# Substitutions in a minibinder against a 4-oxalocrotonate tautomerase family enzyme

Target sequence (possibly one domain of the enzyme): MKKNKEGIKHHFKSYINCYNLWSKLLMSQIKIYALNQTISQFRPRLSEAIHQALVTSLAYPIEKKFQRFIPMEPENFVYPDDRSDHYVIIEISMFEGRSIEAKQKLIQTIFSNIQNLCDISPQDIEITIFETPKNHWGIRGKNADELELNYHVNV

Starting binder sequence: PTRKEKVNALLNEMMKKIEKKQSKQASVPDDDEKADEAFEDESWDLREDFADKAIKQHGVTEDEVEAYVDAGFAALFKAMMRAF

The predicted pose of the binder on its target:
């Protein structure tokens, strides 16, 4: 079916919106701290739970998984008695520019996904988001705010 | 150069102008609807400038304009995935 002019404009603006959103989304670096035993038991499910939360909450690209699991010895991992041995700390570094609502949704989705996939209570999960301006982020040998896309369209 | 090469040059110029405008938008929070609408409207103006030139100077149809634009954004998104 042939689009009218208003439909063409709407479709074009969806490209612009997607481009703008992806420009603000494309980097996330995640650290996950837990006891050795917890990581051994849950790592694949924790990894999926966290990554799916980024994908569904932020429209994050599914193929861009950057995660580091840091196993802790008990004597080096100190927390109050109201947490269990399944206590997990999650630190997320991302580009600045996402709305407060988007970041709140990400946090709640992580709680939900981990409870669903791992049966780990939100009582045992702590999440921190660190936002960084693009000019404080180096990637592939360049400052992220200076990364130019090198492509040529040949229709 | 061929007709196709001339139109591709116009398309690539449009894409570079949009990228330049987006670079100024990059630090604006994603919930700033006025800034987002301004970027969308300015980019639409660039698309209309491309369309006007392609149609008037090279006999491109409206359907062909849309196909060129679709290809431009497909290439842009692929490049973004490779770059990051």
């Amino acid at each position: 079916m042939k689009k009218n002019k208003e439909g063409i404009k709407h479709h074009f603006k969806s490209y612009i919106n997607c481009y703008n959103l992806w420009s603000k989304l494309l980097m996330s670096q995640i650290k996950i701290y837990a006891l050795n035993q917890t990581i051994s038991q849950f790592r694949p499910r924790l990894s999926e739970a966290i990554h799916q939360a980024l994908v569904t909450s932020l429209a994050y690209p599914i193929e861009k998984k950057f995660q580091r699991f840091i196993p802790m010895e008990p004597e080096n991992f100190v927390y109050p008695d109201d947490r269990s041995d399944h206590y997990v700390i999650i630190e997320i570094s991302m580009f600045e520019g996402r709305s407060i609502e988007a970041k709140q949704k990400l946090i709640q989705t992580i709680f939900s996904n981990i409870q669903n996939l791992c049966d780990i209570s939100p009582q045992d999960i702590e999440i921190t988001i660190f936002e960084t301006p693009k000019n404080h982020w180096g990637i592939r040998g360049k400052n992220a705010d200076e990364l130019e896309l090198n492509y040529h369209v040949n229709v | 150069p061929t007709r196709k090469e001339k139109v591709n040059a116009l398309l690539n110029e449009m894409m570079k102008k949009i990228e330049k405008k987006q670079s100024k938008q990059a630090s604006v929070p994603d919930d700033d609807e006025k800034a987002d609408e301004a970027f969308e409207d300015e980019s639409w103006d660039l698309r209309e400038d491309f369309a006007d030139k392609a149609i008037k100077q090279h006999g491109v149809t409206e359907d062909e304009v849309e196909a060129y634009v679709d290809a431009g954004f497909a290439a842009l998104f692929k490049a973004m995935m490779r770059a990051f």

The 84-residue binder has three helices. It covers a helical target face bearing F12, Y15, I16, Y19 and W22, while its first and third helices meet the target's tail, L147 to V155. Its last residue lies against target L26, M27 and F95.

No binder here was made or assayed; all structures and binding effects are predictions. Each trial is compared with the baseline, the best design up to that point.

## Trial 1: K16R/S43M/D52R

K16R/S43M/D52R is predicted to stabilize the complex. Positions 16 and 52 make no steady target contact before or after. In helix 2, M43 lies against target F12 and I16 as serine did, and its longer nonpolar side chain plausibly suits them better, although its contribution is not isolated. Binder D41 also gains a salt bridge to target K9. All three substitutions enter the baseline.

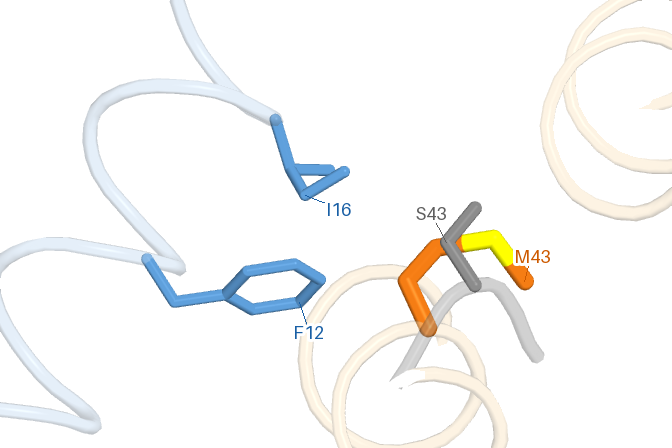
S43M beside target F12 and I16, with the old side chain gray, the new one orange and target residues blue. Here and below, any dashes link polar atoms that lie close in one sampled model; the discussion ignores those that don't recur across predictions.

## Trial 2: V28A/F39V/D41G/F77Y

For predicted binding, V28A/F39V/D41G/F77Y is essentially inconsequential. The first three substitutions remove a backbone hydrogen bond to target K24, packing against target I16, and salt bridges to target K9 and K13. Y77 keeps the ring's contacts and adds a hydrogen bond to the backbone of target Y15. Either the losses matter little or this gain offsets them. The baseline stands.

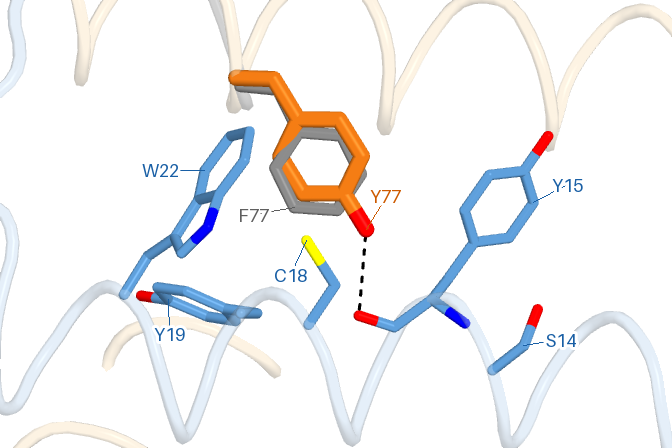
F77Y with target Y15, C18, Y19 and W22.

## Trial 3: M43K/R47I/E66R/Y68A

For the M43K/R47I/E66R/Y68A variant, the predicted affinity declines sharply. The binder cannot be placed reliably, so its new contacts are unknown. In the baseline, these residues cover target F12, I16, I8 and V155. Charging position 43 beside nonpolar residues and removing the Y68 ring are both possible causes.

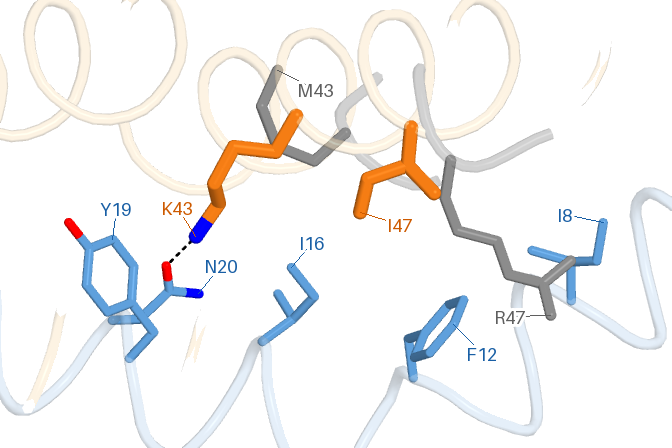
M43K and R47I near target I8, F12 and I16.

## Trial 4: Q25N/D30S

Introduced into the binder, Q25N/D30S gives a computed affinity that is compromised. N25 gains a hydrogen bond to target N20. In the binder's loop, however, S30 trades the aspartate's salt bridge with target R98 and hydrogen bonds with S99 for bonds to the target's G97 backbone. This basic neighborhood probably favors a carboxylate.

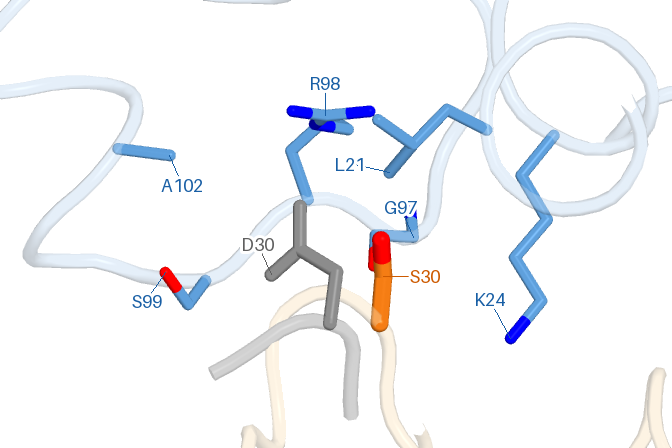
D30S with target K24, G97, R98 and S99.

## Trial 5: V28I/P29I/D31S/L76D

V28I/P29I/D31S/L76D is predicted to destabilize the complex severely. No dependable binding mode emerges. L76D is a likely contributor, since it puts a charge where leucine sat against target Y19 and Y151. The other three substitutions could also disturb the loop facing target K24 and S99.

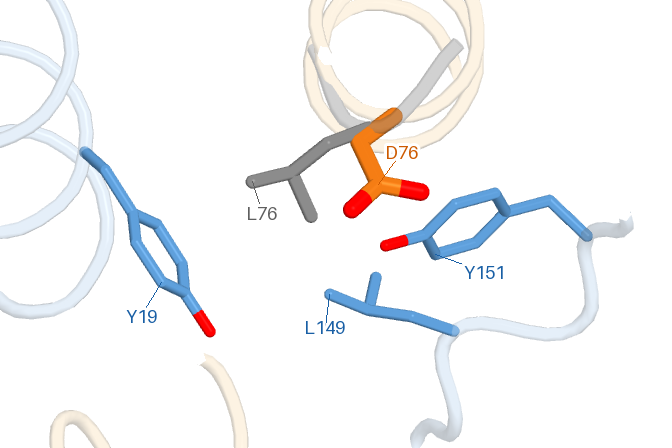
L76D, superimposed on the baseline pose, with target Y19, L149 and Y151.

## Trial 6: A75Y/M81Q/F84Q

For modelled binding, A75Y/M81Q/F84Q is harmful. Y75 loses alanine's contact with target Y151, and Q81 loses methionine's hold on target W22, L26, P61, E63 and K64. Q84 leaves the pocket of target L26, M27, F95 and L147 for W22 and the S99 backbone. Polar amides appear to be poor replacements on this largely hydrophobic surface.

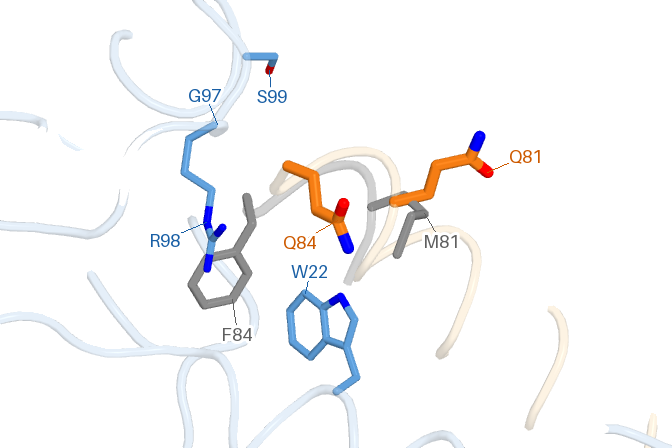
M81Q and F84Q near target W22 and G97 to S99, with the old binder superimposed on the new pose.

## Trial 7: P29L/F77L

For the P29L/F77L variant, the predicted affinity declines. L29 picks up target G97. In helix 3, L77 still meets target C18, Y19 and W22 but no longer reaches Y15. Because tyrosine keeps all four contacts in trial 2, an aromatic ring seems to fill this site best, though losing the loop proline may also matter.

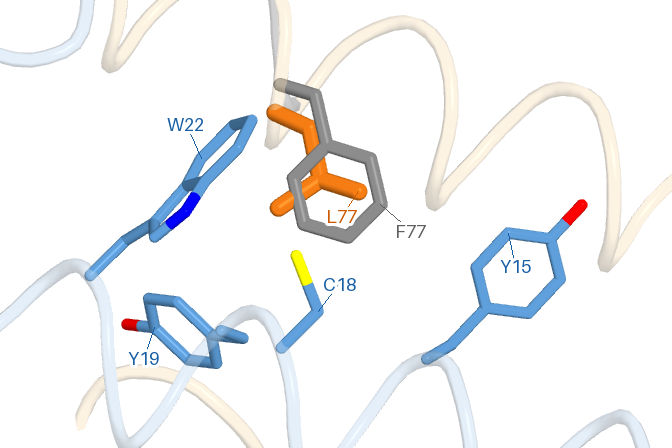
F77L with target Y15, C18, Y19 and W22.

## Trial 8: Q22S/A26G/F39L/L76M

Q22S/A26G/F39L/L76M gives a computed affinity that is lower. S22 lacks glutamine's hydrogen bonds to target N20 and S23, and L39 loses target I16. M76 preserves packing against target Y19 and Y151, while position 26 still only grazes target K24. The lost polar contacts, or a helix loosened by glycine, may be responsible.

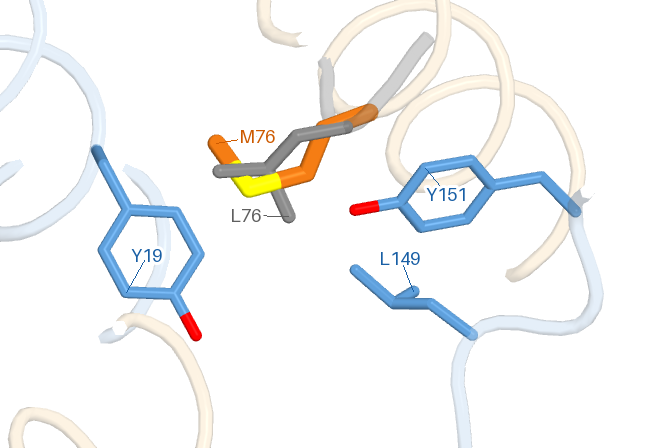
L76M with target Y19, L149 and Y151.

## Trial 9: E19G/W44Y/A83I

E19G/W44Y/A83I destabilizes the modelled complex. G19 gives up both a hydrogen bond and packing with target Y151. The smaller ring of Y44 keeps target K9 and F12 but misses K5 and I8. I83 adds packing against target L147 and L149, apparently too little to offset these losses.

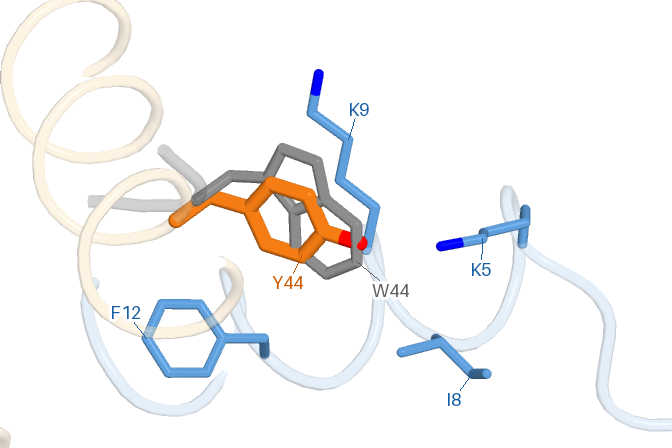
W44Y with target K5, I8, K9 and F12.

## Trial 10: L11V/A26I/E40A/A79Q

L11V/A26I/E40A/A79Q is expected to harm binding. The first three positions keep their target partners, and Q79 adds target N150 to alanine's contacts with L149 and Y151. Elsewhere, binder D30 stops packing against target S99. These small shifts do not clearly explain the decline.

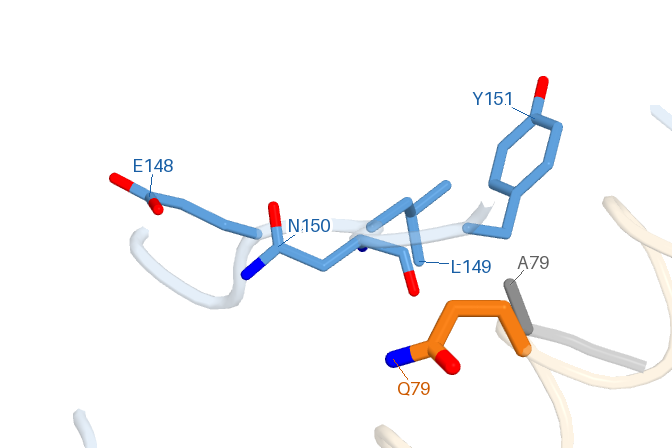
A79Q beside target E148 to Y151.

## Trial 11: N12S/M43A/F84Q

For the N12S/M43A/F84Q variant, the computed affinity falls. S12 loses asparagine's packing against target H152 and V153 and its hydrogen bond to the V153 backbone. A43 still touches target F12 and I16, with a smaller side chain. Q84 again abandons the hydrophobic pocket for target W22, suggesting that glutamine fits that pocket poorly.

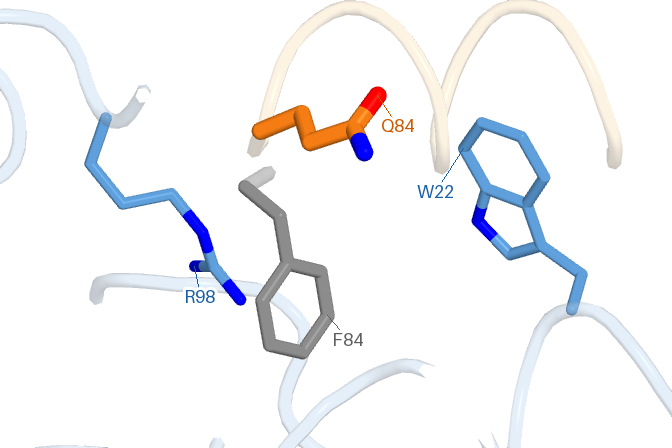
F84Q near target W22 and R98, with the old binder superimposed on the new pose.

## Trial 12: N8L/A71V

Introduced into the binder, N8L/A71V compromises the predicted affinity. Both new side chains rest on target V153, and L8 also meets V155. Leucine, however, cannot make asparagine's hydrogen bonds to target N154 and the V155 backbone, and binder Y68 loses target V155. The end of the target's tail seems to need polar pairing as well as nonpolar cover.

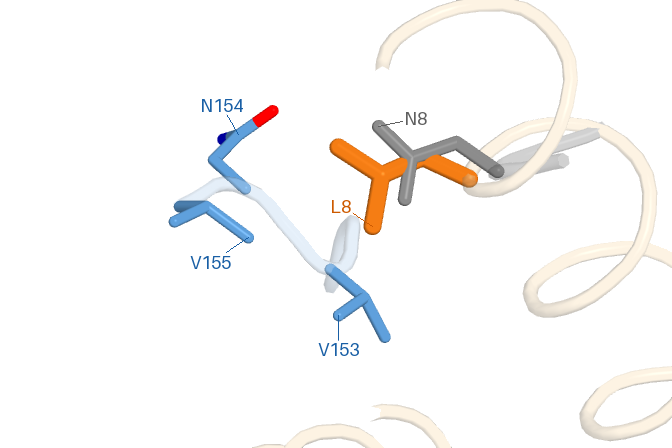
N8L with target V153, N154 and V155.

## Trial 13: L11E/N12Q/E19P/E66Y

L11E/N12Q/E19P/E66Y is predicted to destabilize the complex greatly. The variant has no trustworthy placement. In the baseline, L11, N12 and E19 hold target Y151 to V153, and E66 touches target I8. Proline could distort helix 1, and E11 would put a charge against a target valine, but the effects cannot be separated.

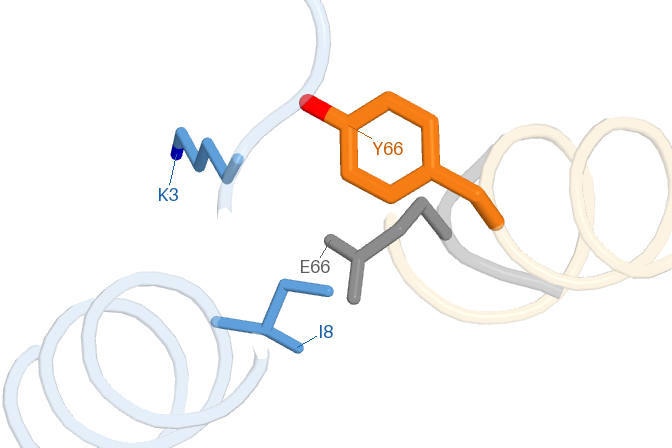
E66Y, superimposed on the baseline pose, with target K3 and I8.

## Trial 14: Q25H/S27A/R82A/F84Y

For predicted binding, Q25H/S27A/R82A/F84Y is beneficial. Positions 25 and 27 still make little or no target contact. A82 retains the hydrogen bond to target R140, which uses the binder's backbone. Y84 keeps target L26, M27, F95 and L147 and also reaches I139, although its backbone bond to target K64 lapses. Fuller occupation of the pocket may explain the gain. All four substitutions are carried forward.

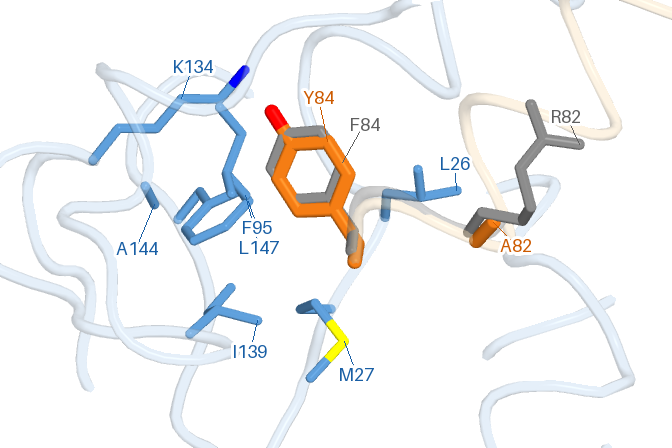
F84Y and R82A with target L26, M27, F95, I139 and L147.

## Trial 15: Q22M/S23Q/A83L/Y84Q

For the Q22M/S23Q/A83L/Y84Q variant, the modelled affinity declines steeply. M22 loses the hydrogen bond to target S23, while Q23 gains one to the target's D145 backbone. L83 trades a backbone bond to target R140 for packing against L149. Q84 once more exchanges the whole pocket for target W22, probably the main cost.

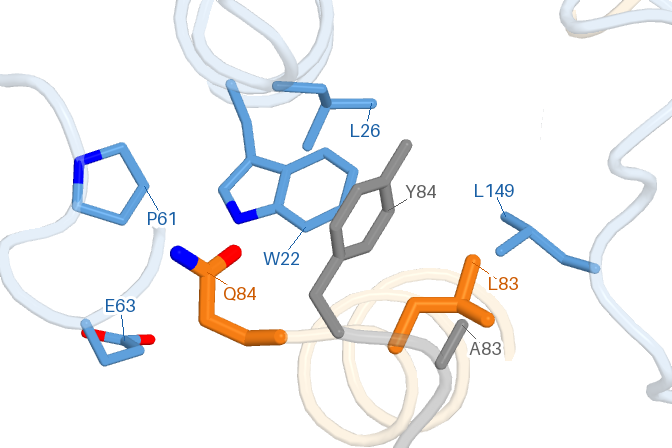
Y84Q and A83L near target W22, L26 and L149, with the old binder superimposed on the new pose.

## Trial 16: A79Y/Y84F

A79Y/Y84F gives a predicted affinity that is heavily compromised. F84 keeps the pocket contacts except target M27. Y79 meets target N150 and Y151 but loses L149, as does binder M80, and binder F77 loses target W22. Since phenylalanine served at position 84 in earlier baselines, bulk at 79 is the likelier cause, perhaps by shifting helix 3.

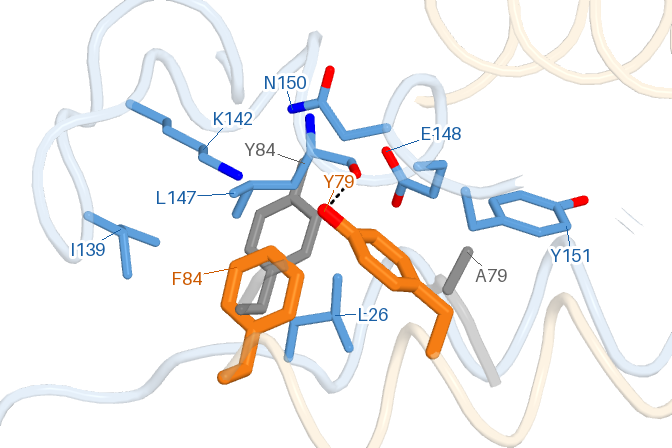
Y84F and A79Y with target L26, I139, L147, N150 and Y151.

## Trial 17: K4E/I18L/Q22M/A79Q

K4E/I18L/Q22M/A79Q strongly destabilizes the computed complex. E4 loses lysine's hydrogen bond to target V155, L18 moves from target Y19 to F12, and M22 cannot bond to target S23. Q79 gains a hydrogen bond to the target's N150 backbone but loses L149. Every variant enlarging position 79 fares worse, always alongside other substitutions, which hints at limited room.

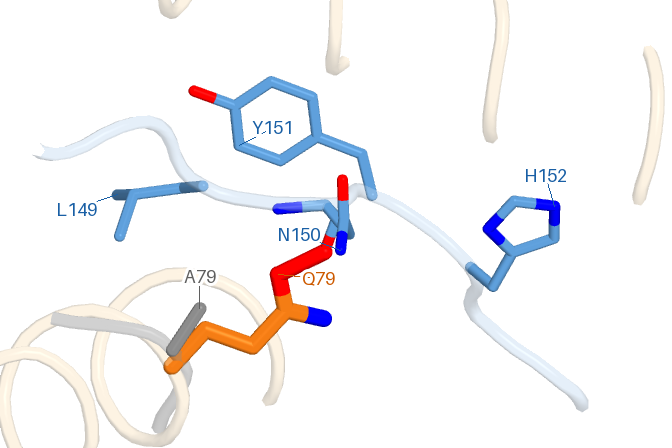
A79Q beside target L149 to H152.

## Trial 18: D31E/A83L

D31E/A83L is predicted to benefit binding. E31 loses contact with target S99 and remains near the like charge of target E101. L83 replaces a backbone bond to target R140 with packing against L147, E148 and L149, the more plausible source of the gain. Binder D30 also gains a salt bridge to target K24. Unlike in trial 15, L83 here accompanies an aromatic residue 84. Both substitutions are retained.

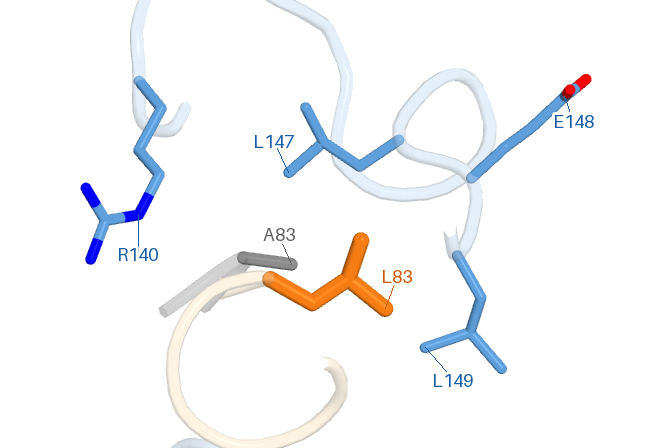
A83L with target R140, L147, E148 and L149.

## Final design

The best design combines trials 1, 14 and 18. It is predicted to bind far better than the starting binder, with a confidently modelled interface.

Final binder sequence: PTRKEKVNALLNEMMRKIEKKQSKHAAVPDEDEKADEAFEDEMWDLREDFARKAIKQHGVTEDEVEAYVDAGFAALFKAMMALY

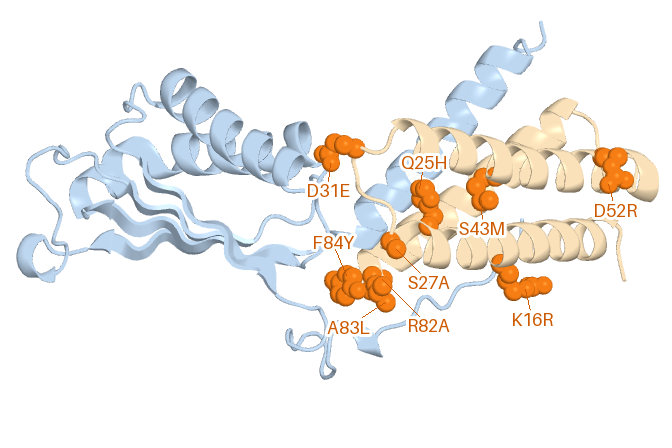
The final complex, with the target pale blue, the binder pale orange and side chains that differ from the start as orange spheres.

## What the predictions favor

Most positional preferences are inferred from grouped substitutions. The predictions favor a hydrophobic binder C-terminus: an aromatic residue 84 in the pocket of target L26, M27, F95 and I139, leucine at 83 against target L147 and L149, and methionine at 81 against target W22. Binder M43, W44, a nonpolar residue 76 and an aromatic residue 77 suit the target's helical face from I8 to W22. Alanine appears best at 79.

Polar contacts are favored around this core. Binder N8, N12 and E19 hydrogen-bond to the target's tail, Q22 to target N20 and S23, and D30 pairs with target K24 and R98.

The predictions disfavor glutamine at 81 or 84, charge at 11, 43 or 76, larger residues at 79, and glycine or proline at 19. Added contacts often fail to compensate when those hydrogen bonds or aromatic side chains are lost.